# Minibinder substitutions against a polyketide cyclase

The binder covers a patch of strands, loops and helix on a polyketide cyclase from unclassified Bacillota. Aromatic and aliphatic side chains make up much of this surface, with charged and polar groups among them. Every structure and binding effect described here comes from computation, and none is measured.

Target sequence: MKYICESWIDCDRDTVIKLYTDFSLYSRWQPNFASVERFAGEDFQPGFHGVLNFHGDNKVRMEMFVEENHLPDHISCVYQVADVWNRCIDNFEEVDGRTHWLMDVEFRFKEDMTVHGELFQQATQKGMDMFRDFVMESLESPR

Starting binder, 64 residues: MKKEFLKFNYFGWFYIPLIIYLLYRRGVNVTEIREDNGGFYLVLNLDEDDDIDEIEKKVLEYLE

Co-folded model of the target and the binder:
């Protein structure tokens, strides 16, 4: 299943991308993010293979692969837990000193999940909102 | 059918779809995501004889 989500961030594109592509900052905006394990490649570059660890009500190990990096225009990442596969293509455009962030999302499941498409879109939009809020917080308290 | 709620402390673009998928595989339909002060809830439609605690336990065991 595929869908699009969008966000406007009151910040220049280069700063947004710098914050978005820094694993050391993930614990500040990704709830329950614990660590990254690096198996291959360079962070956010094609050929990267790692595991993102989340420690909430239970532990989740999410594999991450970077397919393409054409930043500042776009980056394509694949995430996998068990038999659930997800690709996110993040597109960034700077307009009048602000960033337009568009995410092309694809999920692949072993079942037809089309009836839940709006719920998945809501979940993705919330994740984008948390990052935007983190960016705005970082600008108010630089460090 | 009965309406039940599951609360989660983690919310993320992959985790919520993952949980919804795992519930669906067990015959449980999620109808809504709700936010309130202090948490996130999935709204479920269950059969009257379903045990929500057992369903949640099975879903979380899959992730371990």
């Amino acid at each position: 299943m595929k869908y699009i989500c969008e966000s406007w961030i009151d910040c220049d594109r280069d700063t947004v991308i710098k914050l978005y592509t820094d694993f050391s900052l993930y614990s500040r905006w990704q709830p329950n993010f614990a660590s990254v394990e690096r198996f291959a490649g360079e962070d956010f570059q094609p050929g990267f293979h790692g595991v993102l660890n989340f420690h909430g009500d239970n532990k989740v190990r999410m594999e991450m692969f970077v397919e393409e990096n054409h930043l500042p225009d776009h980056i394509s990442c694949v995430y996998q837990v068990a038999d659930v596969w997800n690709r996110c293509i993040d597109n960034f455009e700077e307009v009048d000193g602000r960033t337009h962030w568009l995410m092309d999302v694809e999920f692949r499941f072993k079942e037809d999940m089309t009836v839940h498409g709006e719920l998945f879109q809501q979940a993705t939009q919330k994740g984008m909102d948390m990052f935007r809020d983190f960016v705005m917080e970082s600008l108010e308290s630089p460090r | 059918m009965k309406k039940e709620f599951l609360k989660f402390n983690y919310f993320g673009w992959f985790y919520i779809p993952l949980i919804i998928y795992l519930l669906y595989r067990r015959g449980v339909n999620v109808t809504e995501i709700r936010e309130d002060n202090g948490g996130f809830y999935l709204v479920l439609n269950l059969d009257e004889d379903d045990d929500i605690d057992e369903i949640e336990k099975k879903v979380l065991e899959y992730l371990e």

The starting design lays its first helix across the patch and serves as the initial running best. Each candidate makes one substitution in the running best, which changes only where noted.

## 1. Y to K at position 21

Binder Y21, on the first helix, hydrogen-bonds to target D83 and lies against target V84, F109, E111 and M113. The variant's engagement with the target likely fades sharply.

The lysine forms a salt bridge with target D83 and still meets V84 and F109, but loses E111 and M113. A new ion pair apparently cannot replace a broad ring that covers nonpolar surface while also offering a hydroxyl.

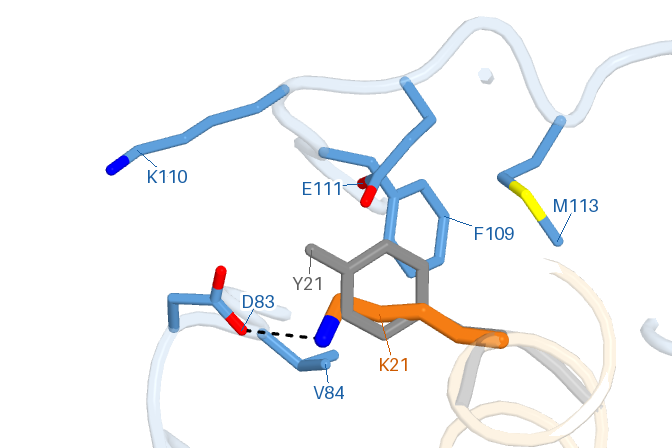
Y to K at position 21 near target D83, V84, F109, E111 and M113, with the old side chain gray, the new one orange and target residues blue. Here and below, any dashes link polar atoms that lie close in one sampled model; the description keeps to bonds found in a majority of the models.

## 2. W to D at position 13

Binder W13, in the loop before the first helix, contacts target M62, Y79 and T124 and hydrogen-bonds to N86. Predicted affinity improves over the running best, and D13 is carried forward.

The aspartate gives up those partners and touches only target G127. Nearby, binder F8 gains contact with target D57, while binder Y10 meets target G56 and makes a backbone hydrogen bond to D57. Removing the bulky ring may let this stretch settle against the target's loop.

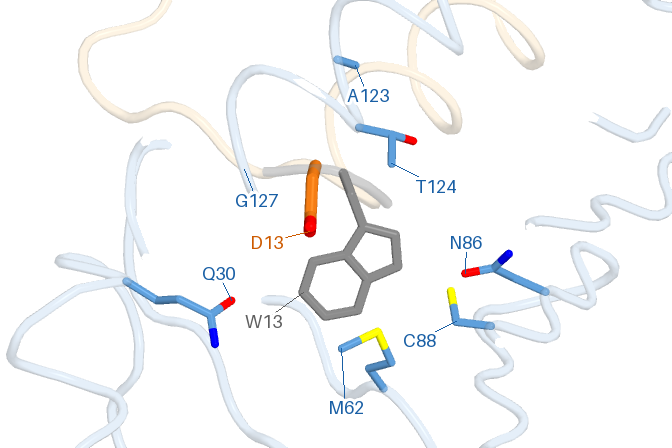
W to D at position 13, with target M62, N86, T124 and G127.

## 3. R to Y at position 25

Binder R25, on the first helix, forms a salt bridge with target D83 and touches E111. The tyrosine variant is predicted to be affinity-lowering.

The ring keeps the contact with target E111, but the salt bridge disappears. A positive charge probably suits this acidic part of the surface better than a neutral aromatic.

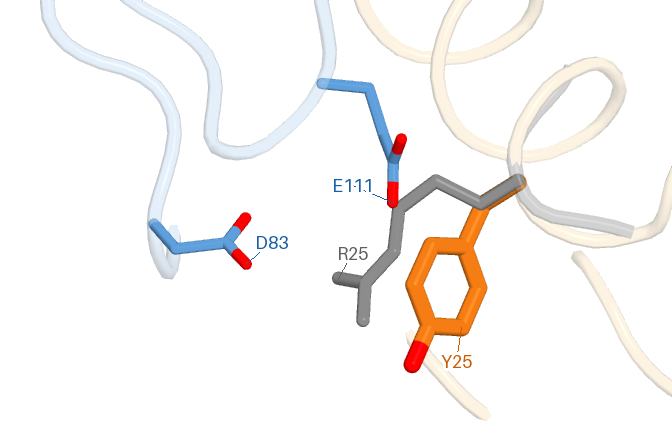
R to Y at position 25, with target D83 and E111.

## 4. L to Y at position 60

Binder L60, on the second helix, rests against target N58. With tyrosine here, binding holds steady, per model, and the running best keeps its leucine.

The tyrosine touches the same target asparagine and finds no further partner, so its extra bulk and hydroxyl seem to add little.

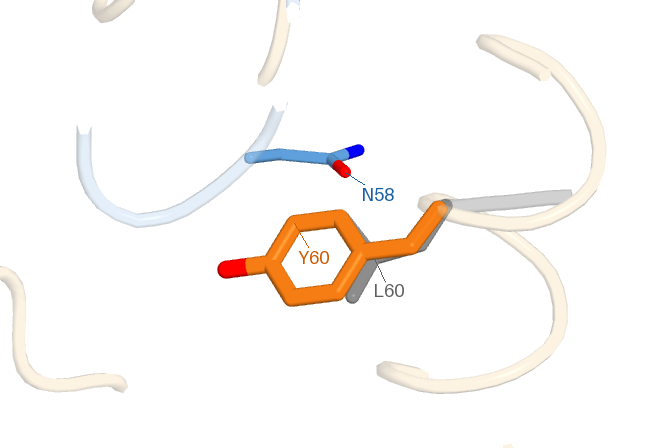
L to Y at position 60, with target N58.

## 5. I to Q at position 33

Binder I33, on the second strand, sits against L119 of a target helix. Set against the running best, the glutamine variant's predicted affinity comes out behind.

The glutamine still touches target L119 and adds a hydrogen bond to its backbone. However, binder F8 and Y10 lose their contacts with target G56 and D57. Isoleucine's nonpolar fit against the leucine may be worth more than the added polar bond.

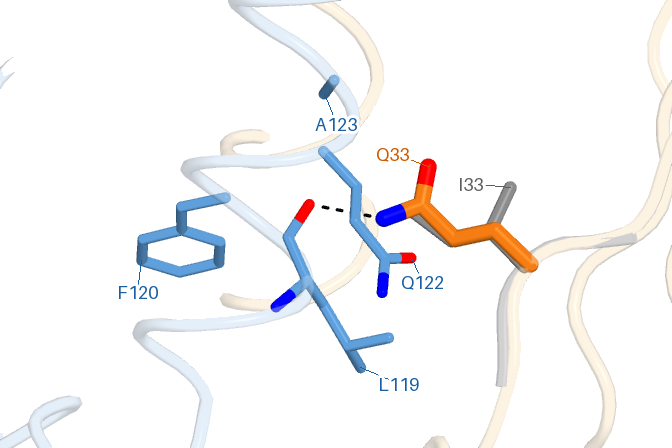
I to Q at position 33, with target L119, Q122 and A123.

## 6. F to L at position 14

Binder F14, on the first helix, nestles among target M62, Y79, V81, V84, N86 and F107. The leucine variant's engagement with the target likely weakens.

Leucine retains target M62, Y79 and F107 but no longer reaches V81, V84 or N86. Binder F8 and Y10 also lose their hold on target G56 and D57. The smaller side chain appears to underfill a largely hydrophobic pocket.

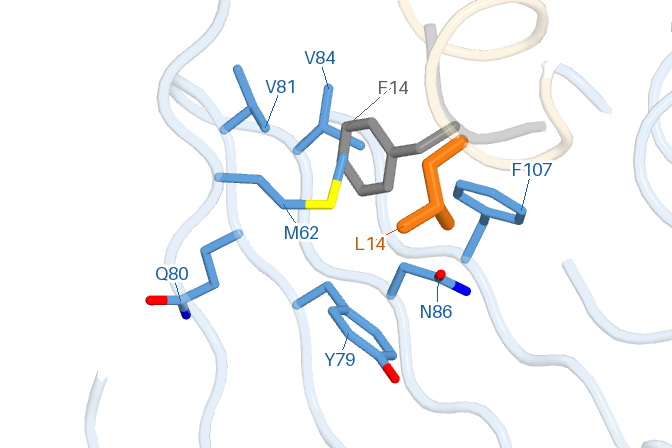
F to L at position 14, with target M62, Y79, V81, V84, N86 and F107.

## 7. N to R at position 9

Binder N9, in a loop, hydrogen-bonds to target D57 through both backbone and side chain. With arginine, predicted affinity stays at the level of the running best, and N9 remains.

The backbone bond survives, and a salt bridge to target D57 replaces the side-chain bond. This looks like an even trade of one polar interaction for another.

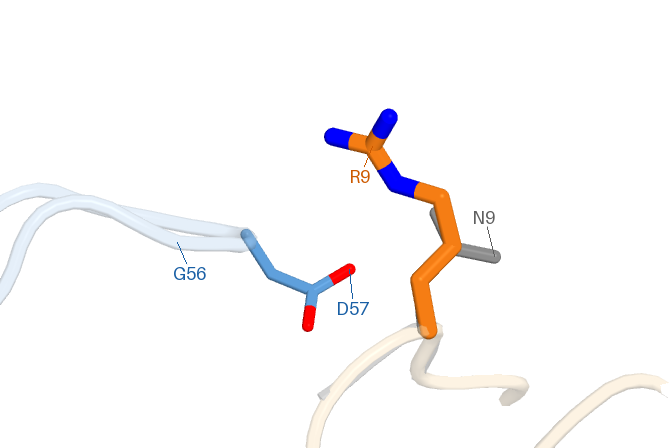
N to R at position 9, with target G56 and D57.

## 8. E to K at position 35

Binder E35, on the second strand, forms a salt bridge with target K126. The model marks the lysine variant as affinity-lowering.

The substitution puts a positive charge close to the target's own lysine. Turning attraction into repulsion is the likely cost.

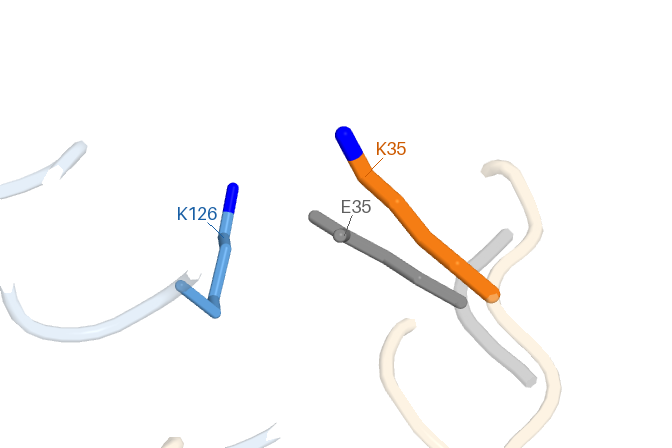
E to K at position 35, with target K126.

## 9. I to T at position 33

This candidate returns to binder I33 and its contact with target L119. With threonine in place, binding drops, per model.

Threonine only grazes target L119 and Q122, and binder Y10 loses its backbone bond to target D57. Threonine is branched like isoleucine, but smaller and more polar. Together with the glutamine result, this suggests a preference for a substantial nonpolar side chain.

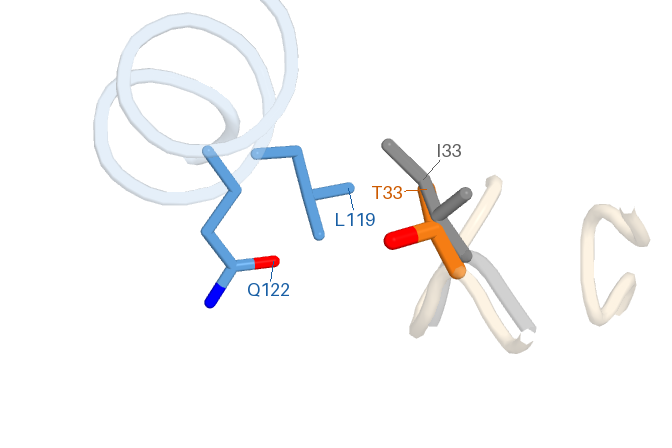
I to T at position 33, with target L119 and Q122.

## 10. Y to G at position 24

Binder Y24, late in the first helix, lies against target E111, M113 and H116. The glycine variant's predicted affinity comes out far behind the running best.

Glycine makes only marginal contact with target E111. The binder's loop contacts also rearrange, with Y10 leaving target N32 and G56 for A123 and M130. Glycine offers the target no side chain and tends to destabilize helices, and either effect could contribute.

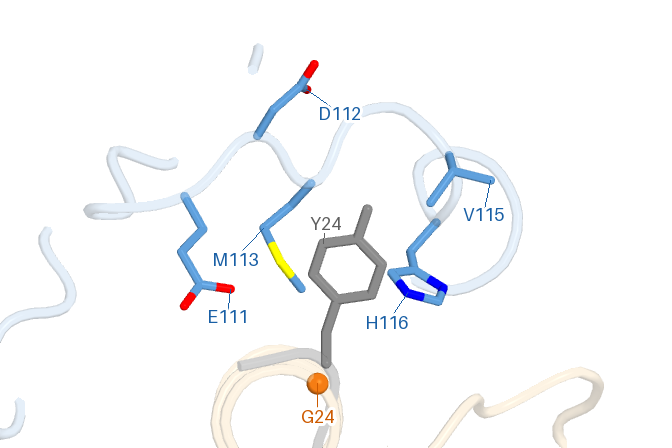
Y to G at position 24, with target E111, M113 and H116.

## 11. D to L at position 13

Binder D13, introduced by the second candidate, touches target G127. The leucine variant's engagement with the target likely falls steeply.

Leucine contacts target M130 as well as G127, but the binder sits differently on the target, and its F8 and N9 lose their hold on target D57. As with tryptophan, a larger hydrophobic group here may interfere with the seating of the binder's loop.

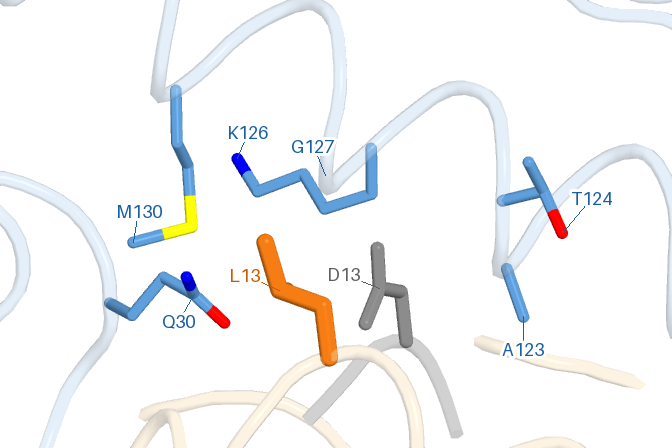
D to L at position 13, with target T124, G127 and M130.

## 12. F to L at position 11

Binder F11, in the same loop, lies against target A123, K126 and M130. With leucine, predicted affinity diminishes relative to the running best.

The leucine leaves those helix residues and meets target N32 and N58 instead. Binder F8, N9 and Y10 also lose contacts with target G56 and D57. The aromatic ring probably anchors the binder's loop on the target helix.

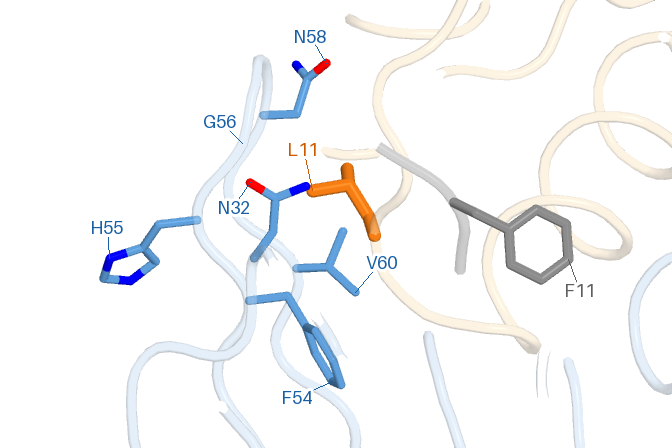
F to L at position 11, with the old binder overlaid on the new pose near target N32, F54, G56 and N58.

## 13. E to D at position 35

This candidate shortens binder E35, the salt-bridge partner of target K126. The aspartate variant is predicted to be affinity-lowering.

The salt bridge persists, but binder F8 and N9 lose contact with target D57, while binder Y10 and F11 find new partners. Charge alone is apparently insufficient. Glutamate's extra reach may allow the pairing without disturbing the loop, though the contacts do not establish that link.

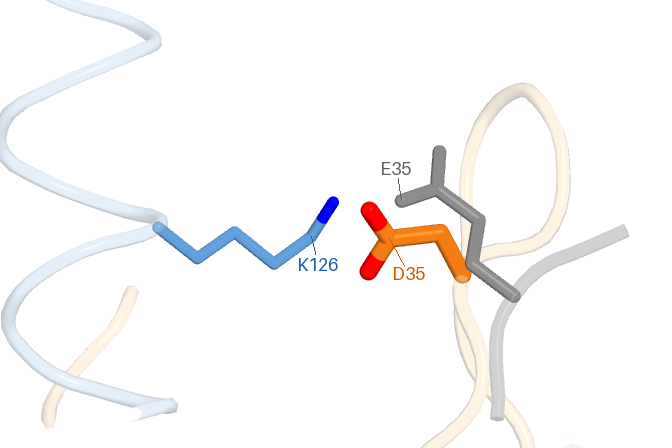
E to D at position 35, with target K126.

## 14. L to P at position 60

Binder L60, which touches target N58, now becomes proline. Binding holds steady, per model, and the substitution is not carried forward.

Proline just brushes target N58, and binder L63 picks up that contact, while binder V30 loses target L119. Since both tyrosine and a helix-disrupting proline are tolerated, this position seems to contribute little.

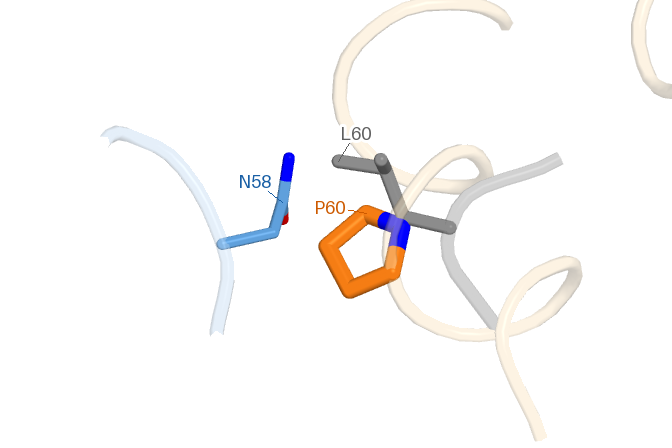
L to P at position 60, with target N58.

## 15. D to E at position 13

Binder D13, next to target G127, gains a methylene and keeps its charge. Against the running best, the glutamate variant's predicted affinity comes out far behind.

Glutamate still touches target G127, but binder F14 loses target Y79, binder L18 loses target V84, and binder N29 loses its hydrogen bond to target H116. The longer side chain may unseat the first helix. Aspartate is the smallest residue tested here and fares best, which points to fit more than charge alone.

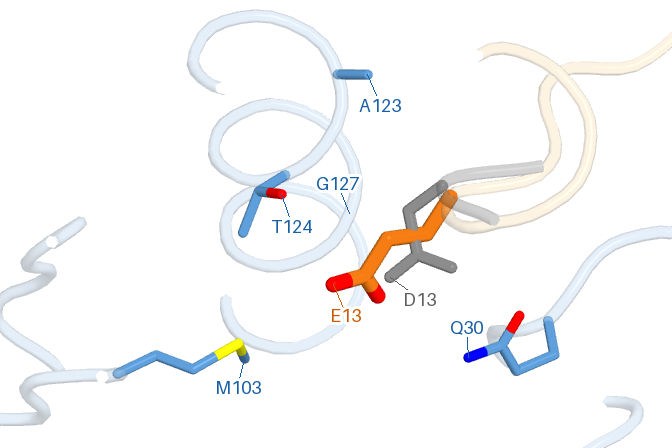
D to E at position 13, with target A123, T124 and G127.

## 16. F to H at position 8

Binder F8, on the first strand, rests against target D57. The histidine variant's engagement with the target likely fades.

Histidine makes no lasting contact with the target. Binder N9 loses its backbone bond to target D57, and binder Y10 leaves target N32 and G56. The larger, less polar phenyl ring may help hold this whole segment in place.

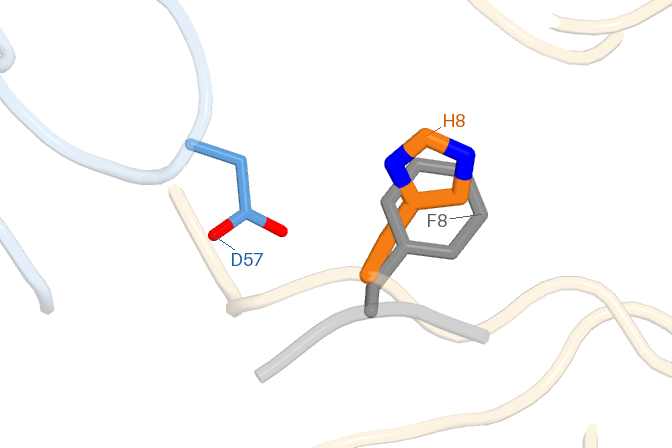
F to H at position 8, with target D57.

## 17. Y to S at position 24

Binder Y24 again starts from its contacts with target E111, M113 and H116. With serine, predicted affinity improves over the running best, and S24 is carried forward.

Serine hydrogen-bonds to target E111 and keeps contact with M113. Elsewhere, binder I33 gains a backbone bond to target Q122 and binder F14 reaches target Q80, while binder P17 loses target A123 and binder F40 loses target K126. The ring is apparently dispensable when a small side chain supplies a hydrogen bond, which glycine's lone hydrogen cannot.

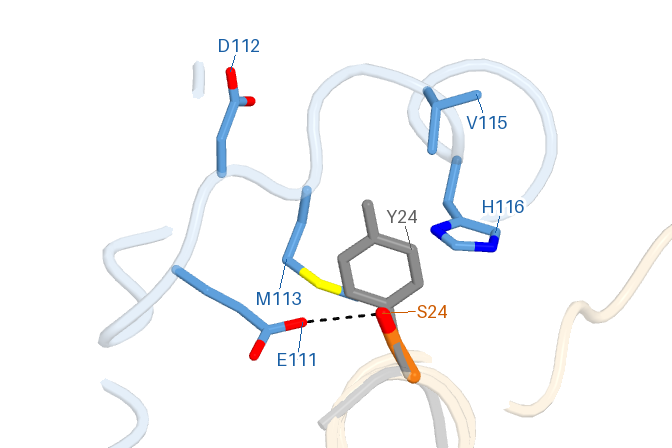
Y to S at position 24, with target E111, M113 and H116.

## The resulting design

The best design overall combines W to D at position 13 with Y to S at position 24. It is predicted to bind better than the start, and its interface is modelled with confidence.

Final binder: MKKEFLKFNYFGDFYIPLIIYLLSRRGVNVTEIREDNGGFYLVLNLDEDDDIDEIEKKVLEYLE

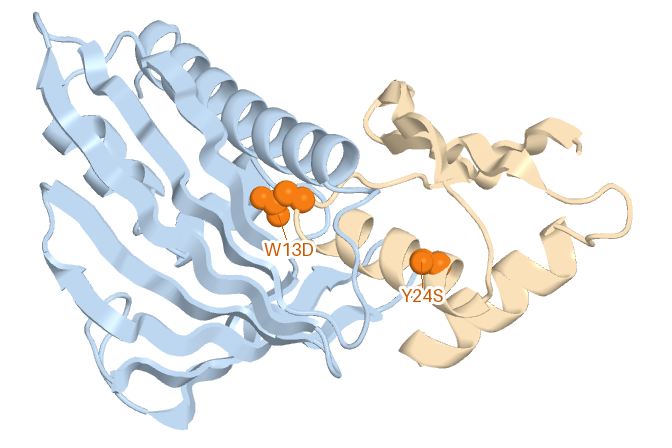
The whole final complex, with the target pale blue, the binder pale orange and the side chains changed from the start as orange spheres.

## What this target wants from a binder

The predictions favor an interface carried by aromatics on the binder's first helix: F14 in the pocket around target M62, Y79, V81 and F107, and Y21 spanning target D83, V84 and F109. Against the target helix, they favor binder F11 near A123 and M130 and nonpolar binder I33 on L119. They also favor binder F8 beside target D57, and many candidates with weaker predicted binding lose contacts between binder positions 8 to 10 and that target loop.

The preferred charge pairs are binder R25 with target D83 and binder E35 with target K126. Small polar side chains do best at two binder positions: aspartate at 13 and serine at 24, the latter bonding to target E111. Binder position 9 accepts asparagine or arginine, and position 60 tolerates both replacements tested.

The predictions argue against replacing the binder's aromatics at 8, 11, 14 and 21 with the smaller or more polar residues tested. They also disfavor larger side chains at 13, glycine at 24, loss of the positive charge at 25, polar residues at 33, and a shortened or charge-reversed side chain at 35.